# Designing a minibinder for the bacterial pEK499-p136 HEPN domain-containing protein

Target sequence: MLPDEEKTLEIARRTRKNLDFIYAQKAAGSDVEEFTHLLNSMLGMVICLREEYFKGTSVTWEDVQVAGLSPVEIISSPPTDASPSLKQHQSFNQLISCIRHAFAHNNFELLGDSENRITGIKVWNIGYRKENEPENREWEAIITEQQLKDLAYLFINYVENQFGRPSAALPRSHRTAQSPAPRRS

Starting binder: GDSDEVEEKIKALEKMFENEQANLEDILAFVLASDDDDDDDAEEDIMIVENMQKAMPKMEKKMMEMIKKKS

The predicted pose of the binder on its target:
Amino acid sequence: MLPDEEKTLEIARRTRKNLDFIYAQKAAGSDVEEFTHLLNSMLGMVICLREEYFKGTSVTWEDVQVAGLSPVEIISSPPTDASPSLKQHQSFNQLISCIRHAFAHNNFELLGDSENRITGIKVWNIGYRKENEPENREWEAIITEQQLKDLAYLFINYVENQFGRPSAALPRSHRTAQSPAPRRS
Amino acid sequence: GDSDEVEEKIKALEKMFENEQANLEDILAFVLASDDDDDDDAEEDIMIVENMQKAMPKMEKKMMEMIKKKS
């Protein structure tokens, strides 16, 4: 059963409101668990888009480039990957699948700076191995907080562009603290 | 004044967590309704959603406390 387009749009709109709120609170100096919320938001969008959009042409490398996503740092990948330079896998959908798999199996590590601020996450997939062989990280990547943020808004924007029409009072998310006037009806 | 601003922040935080709860419920419904997809993908998505559900009450409590302290 495919997701209801209207429900998927509701999820995207709620996610945008929450991310906008979280980062506004962080900018105001509140300790708000922004990285955990961001990660959950990105994963939530990936899950609700899984069947409709990741298996087809719904989110392409062109969409990623237009959104300005910087290349994810790939530490290792299987040698048969003929992907573009943005990643070593063959498609954007393969990258997202590897990320989902890592989180489902708790194969991730939070990365911090010298002030113990979370700056990103390392994720990996464990490859097939013979009994008694050590674990093999057949795929491993580093994703920065900014890249997770760009991914989350990429998916939110995709859903709103495909299924939504702006309501009369739809303030849009912005990266700066500029004060766009909300539309009034 | 200041108490009005705190109350508005608390209400906004409550709304944020209402939205998060609604999202998790809807996402879980998508995953559970997928009866002919790859079973491995569905199991992975369930694990991810369950982890998010476990984290949410702790995150909500911490954020409510932080908003009240700064007031």

All structures and binding effects here are computed, and confirming them would take experiments.

## The binder's second helix and the loop before it

What does Met52Leu do in helix 2? Predicted binding is essentially unchanged. Leucine rests against the target's Asn40 just as methionine does, so either hydrophobic side chain seems adequate. The starting design remains the template, the best design so far, on which each round builds.

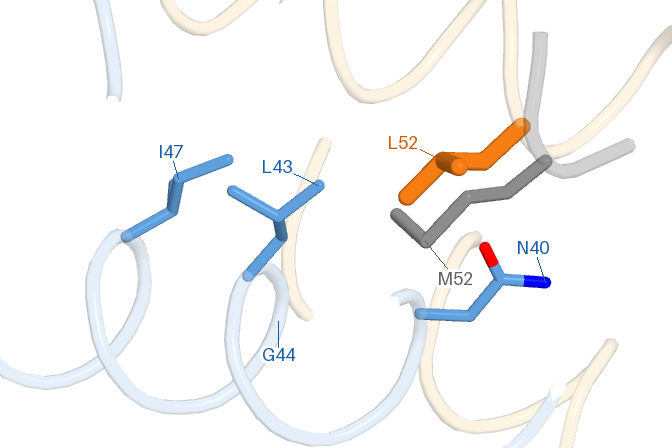
Met52Leu near the target's Asn40, Leu43, Gly44 and Ile47, with the old side chain gray, the new one orange and target residues blue. The close-ups each come from a single predicted structure, whose polar contacts are dashed; the text counts only contacts that most of the models share.

How does Asp45Gln fare in the same helix? It is predicted to diminish binding. Aspartate lies against the target's Ile47 and forms salt bridges with its Arg50 and Arg100. Neutral glutamine keeps only the Ile47 contact, and the binder's Asp41 also loses a backbone hydrogen bond to Arg100. These arginines probably need a negative partner, and Asp45 stays.

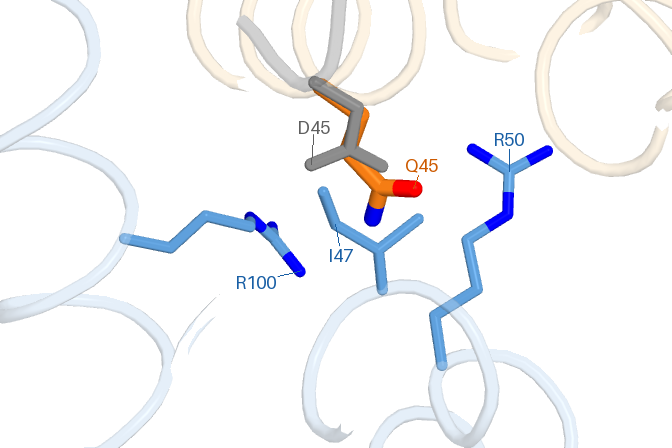
Asp45Gln with the target's Ile47, Arg50 and Arg100.

What about Met63Arg, farther along helix 2? The prediction is about level, so the template stands. Methionine touches the target's Ile22 and Val32, whereas arginine finds no steady partner, and the binder's Lys62 loses its salt bridge to the target's Glu33. The contacts do not explain why these losses cost so little.

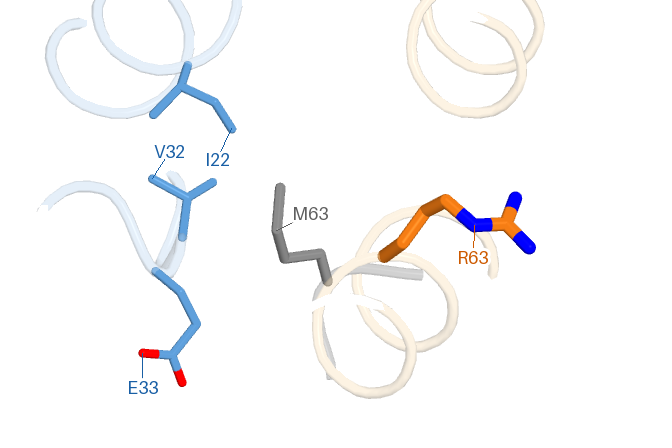
Position 63 in Met63Arg, alongside the target's Ile22, Val32 and Glu33.

Does Asp37His, in the loop between the helices, change anything? The predicted effect is neutral, and aspartate is retained. Histidine gives up a salt bridge with the target's Arg50 and gains nothing lasting. An exposed ion pair on a presumably mobile loop may be worth little.

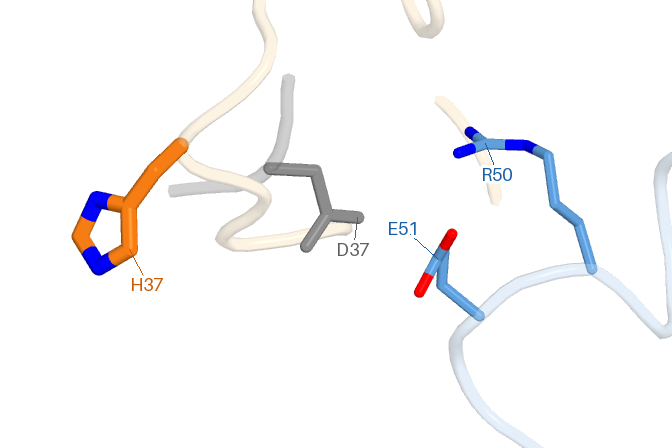
Asp37His beside the target's Arg50 and Glu51.

## The first helix and its neighbors

What happens with Ala22Gln in helix 1? It comes out ahead in the prediction and becomes the template. Both residues sit against the target's Arg14, so no new partner accounts for the gain. The longer, polar glutamine may simply cover more of the arginine's side chain.

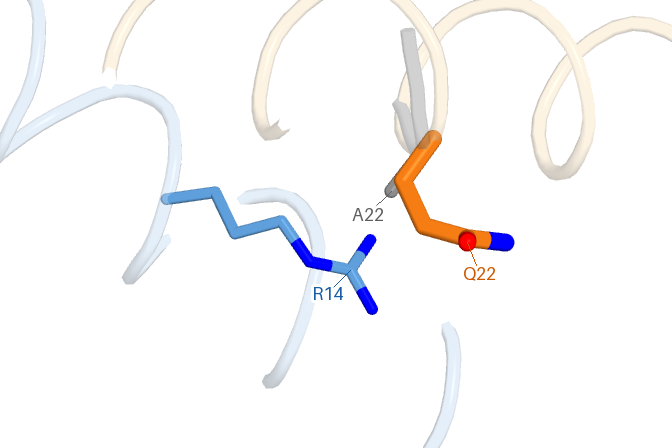
Ala22Gln next to the target's Arg14.

How does Leu13Tyr, earlier in that helix, compare? Predicted binding is stronger, and tyrosine is carried forward. Leucine contacts the target's Phe21, while tyrosine keeps that contact and extends to Gln25. A broad aromatic ring plausibly fills this stretch of the target's helical surface better.

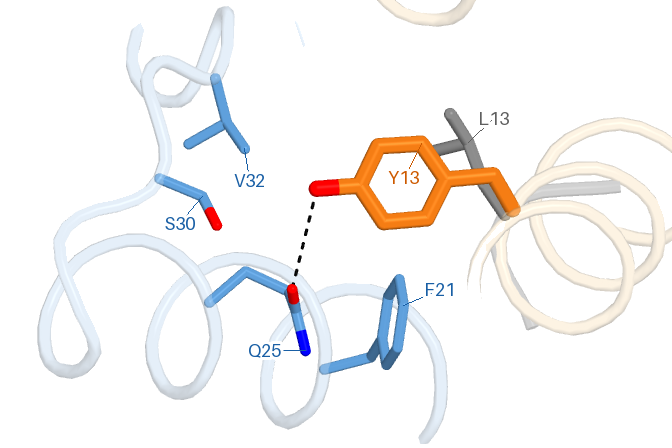
Leu13Tyr among the target's Phe21, Gln25, Ser30 and Val32.

Back in the loop, what does Asp37Met do? The score shows no real difference, and the replacement is left behind. In the current template, Asp37 no longer has a steady target contact, and methionine makes none either. Together with the histidine result, this suggests that the position contributes little.

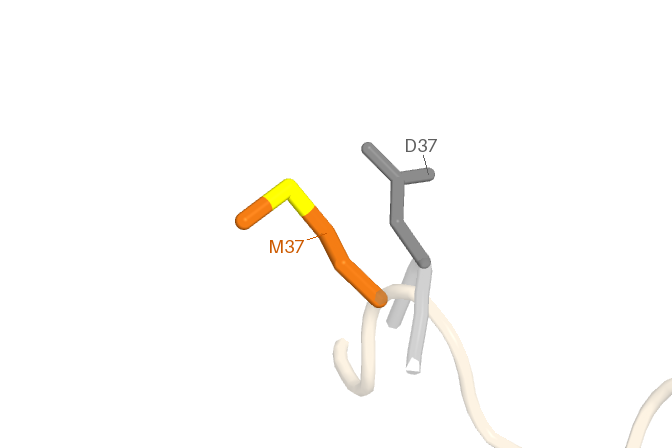
Asp37Met, with no target residue close enough to be drawn.

Does Met16Leu in helix 1 matter? The two designs are roughly tied in the prediction, so methionine stays. Leucine preserves the backbone hydrogen bond to the target's Asn18 and the packing against Asn18, Ile22 and His37, but loses touch with Phe21. That loss may be tolerable because the binder's Ala12 and Tyr13 also cover the ring.

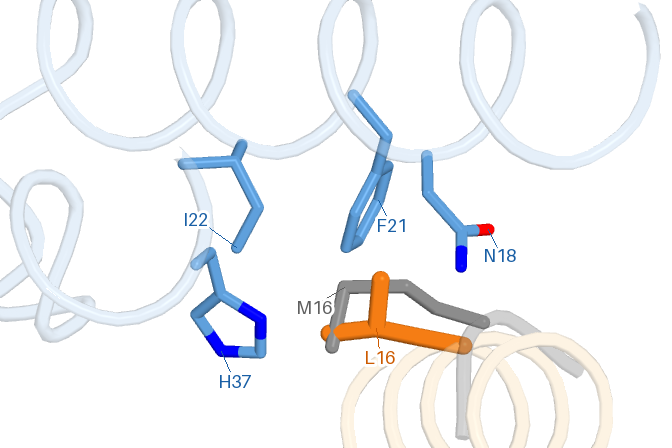
Met16Leu facing the target's Asn18, Phe21, Ile22 and His37.

What comes of Met16Ile/Ile27Phe/Phe30Trp/Asp41Asn, spanning both helices? Predicted binding is far weaker, and the set is discarded. In helix 1, Ile16 no longer reaches the target's Ile22 or His37, and Phe27 trades the target's Ile47 for Cys48. Trp30 keeps the target's Thr8 and Cys48 but loses Asp4, Lys7 and Ile11. In helix 2, Asn41 gives up aspartate's salt bridge, backbone hydrogen bond and packing with the target's Arg100.

Larger rings on adjacent helical turns may fit poorly, and removing a charge near Arg100 echoes Asp45Gln. Because the replacements arrive together, none can be singled out as the cause.

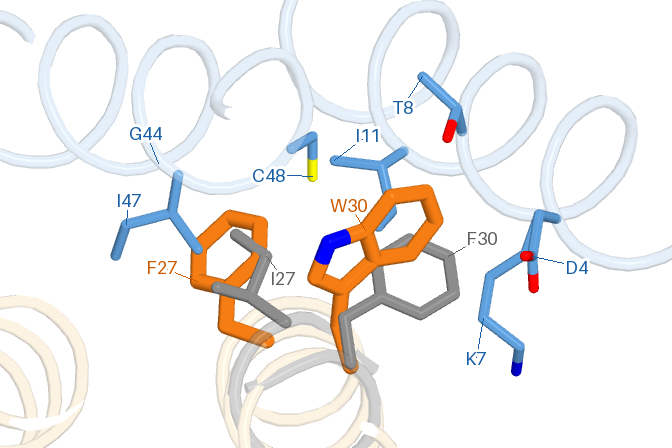
Phe30Trp and Ile27Phe against the target's Lys7, Thr8, Ile11, Gly44, Ile47 and Cys48.

## Toward the ends of the helices

How does Met63Lys perform in helix 2? It is inferior by the score, so the template keeps methionine. That residue now contacts the target's Val32, Glu33 and His37, while lysine holds on to nothing. Far away, the binder's Phe30 also slips from the target's Lys7, Thr8 and Ile11. Arginine was just as unpartnered here without a penalty, though in an earlier template, so the drop may reflect this wider shift more than the charge itself.

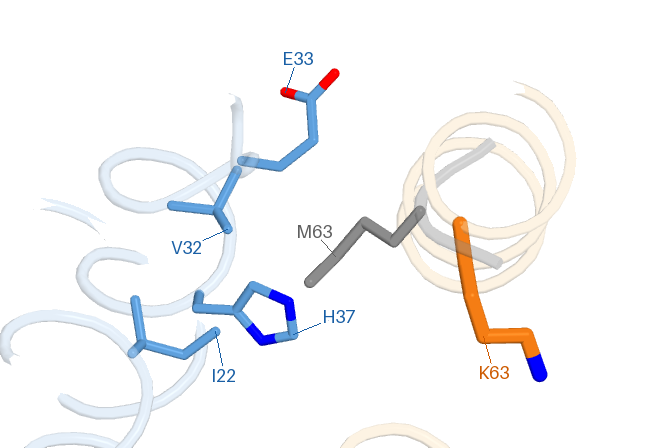
Met63Lys near the target's Ile22, Val32, Glu33 and His37.

What is the effect of Ala29Glu, late in helix 1? Predicted binding holds steady, and alanine remains. Glutamate adds a salt bridge to the target's Lys7 where alanine has no steady contact. The attraction may only just repay the cost of pulling both charges away from water.

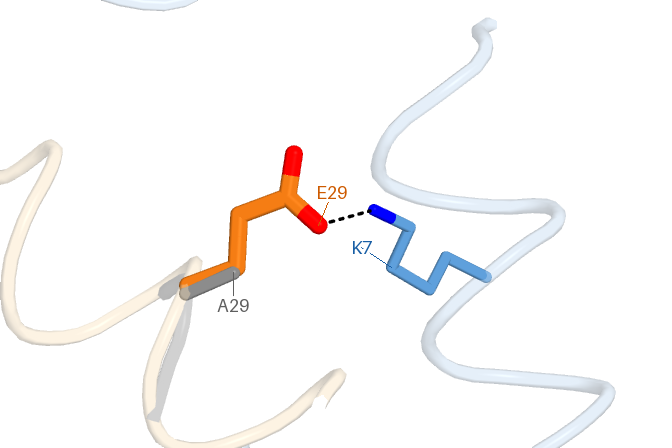
Ala29Glu beside the target's Lys7.

And Lys9Ala, early in the same helix? It comes out about even in the prediction and is not adopted. Alanine cannot make lysine's hydrogen bond to the target's Ser30, while the binder's Tyr13 picks up a contact with the target's Val32. Either the bond is worth little or the new packing offsets it.

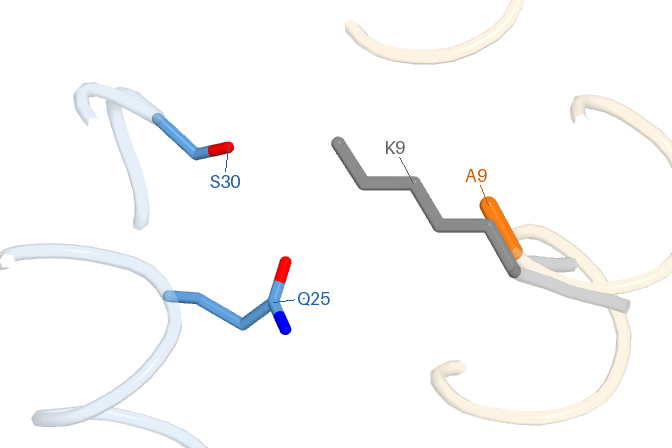
Lys9Ala with the target's Gln25 and Ser30.

## Packing across both helices

Where does Ala12Val/Phe30Ile/Glu44Lys/Ile48Phe land? It falls far behind in the prediction, leaving the template as it is. Val12 touches the target's Phe21 as alanine does, but Ile30 keeps only Lys7 from phenylalanine's broad patch. In helix 2, Lys44 loses glutamate's salt bridge to the target's Arg100 and its hydrogen bond to His101. Ile48 nestles among the target's Leu43, Ile47, Arg100, Phe103 and Ala104, whereas Phe48 reaches only Leu43.

A reversed charge beside an arginine and a ring too bulky for its pocket are both plausible causes, but this round cannot separate them from the other replacements.

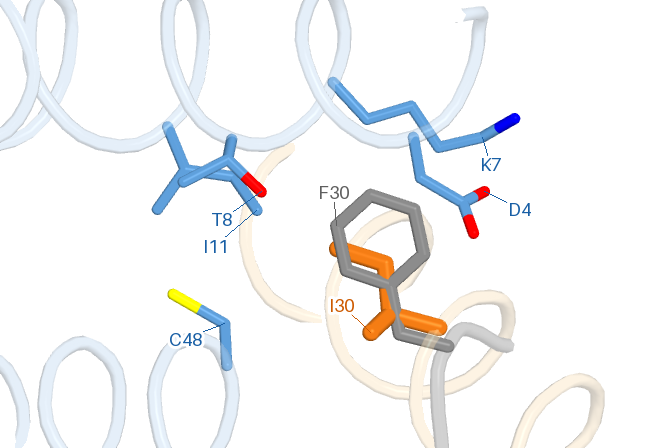
Phe30Ile with the target's Asp4, Lys7, Thr8, Ile11 and Cys48.

What does Tyr13Phe do in helix 1? The predicted effect is negligible, so tyrosine stays. Phenylalanine still lies against the target's Phe21 and Gln25 and also touches Val32. Since removing the hydroxyl makes little difference, the ring is the likely source of the earlier gain over leucine.

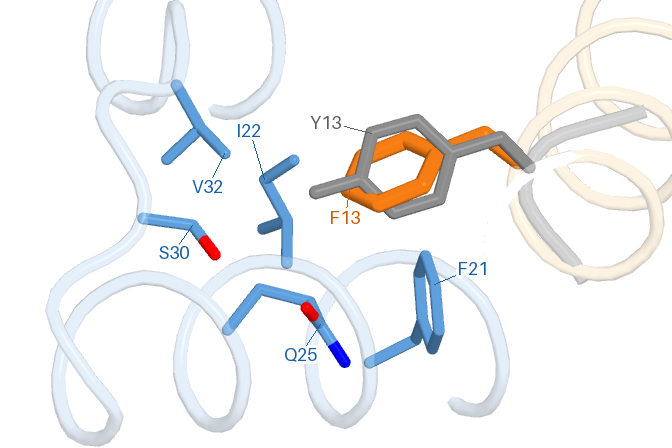
Tyr13Phe among the target's Phe21, Ile22, Gln25, Ser30 and Val32.

How does Ile27Met/Phe30Leu/Met63Gln/Met66Lys turn out? It is predicted to boost binding and becomes the template. In helix 1, Met27 keeps the target's Ile11 and Gly44 but releases Ile47, and Leu30 keeps Asp4, Lys7 and Cys48 but releases Thr8 and Ile11. In helix 2, Gln63 exchanges methionine's packing for a hydrogen bond to the backbone of the target's Asp31. Lys66 touches Asp31 as methionine does and adds salt bridges to it and to Glu33. The binder's loop also gains a salt bridge, from Asp36 to the target's Lys55.

Polar and positive side chains are a sensible match for the target's acidic loop, and they may outweigh the lost packing. Still, the credit belongs to the set as a whole.

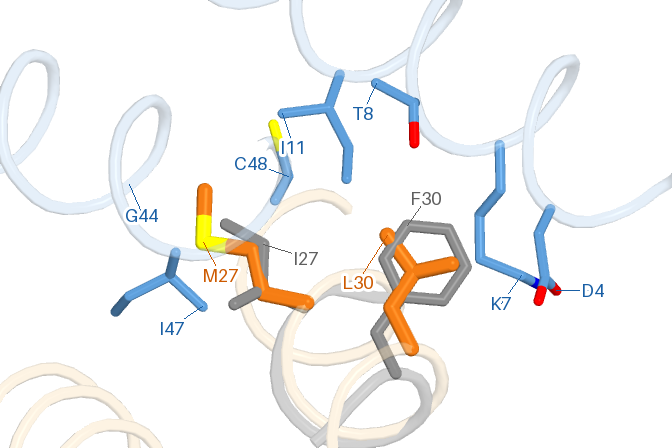
Phe30Leu and Ile27Met against the target's Asp4, Lys7, Ile11, Gly44, Ile47 and Cys48.

## The whole interface

The best design carries Leu13Tyr/Ala22Gln/Ile27Met/Phe30Leu/Met63Gln/Met66Lys. It is far superior to the starting binder by the score, and its interface is modelled with confidence.

Final binder: GDSDEVEEKIKAYEKMFENEQQNLEDMLALVLASDDDDDDDAEEDIMIVENMQKAMPKMEKKQMEKIKKKS

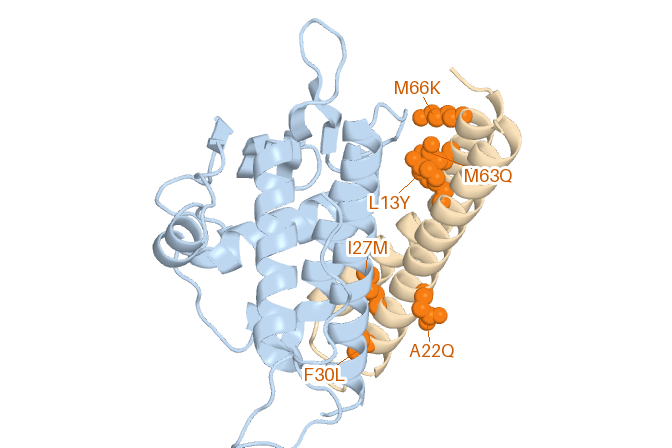
The final complex, with the target pale blue, the binder pale orange and side chains that differ from the start as orange spheres.

Along the binder's first helix, the predictions favor an aromatic ring at position 13 against the target's Phe21 and Gln25, methionine or leucine at 16, and glutamine over alanine at 22 beside the target's Arg14. The binder's Asn19, Asn23 and Asp26, never varied, supply polar contacts to the target's Arg14, Thr15 and Asn18. Methionine at 27 and leucine at 30 suit the surface around the target's Ile11 and Cys48, at least within the combination tested.

In the second helix, the predictions favor acidic residues facing the target's Arg50 and Arg100, most clearly Asp45 and probably Asp41 and Glu44, with Ile48 filling the neighboring hydrophobic pocket. Farther along, Gln63 and Lys66 complement the target's Asp31 and Glu33, again as part of a set. Changes at binder positions 9, 29, 37 and 52 make little predicted difference.

The computed results argue against neutralizing Asp45 or placing lysine at 63. Less certainly, since the evidence comes from combined replacements, they also discourage removing the negative charge at 41 or 44 and introducing bulkier rings at 27, 30 or 48.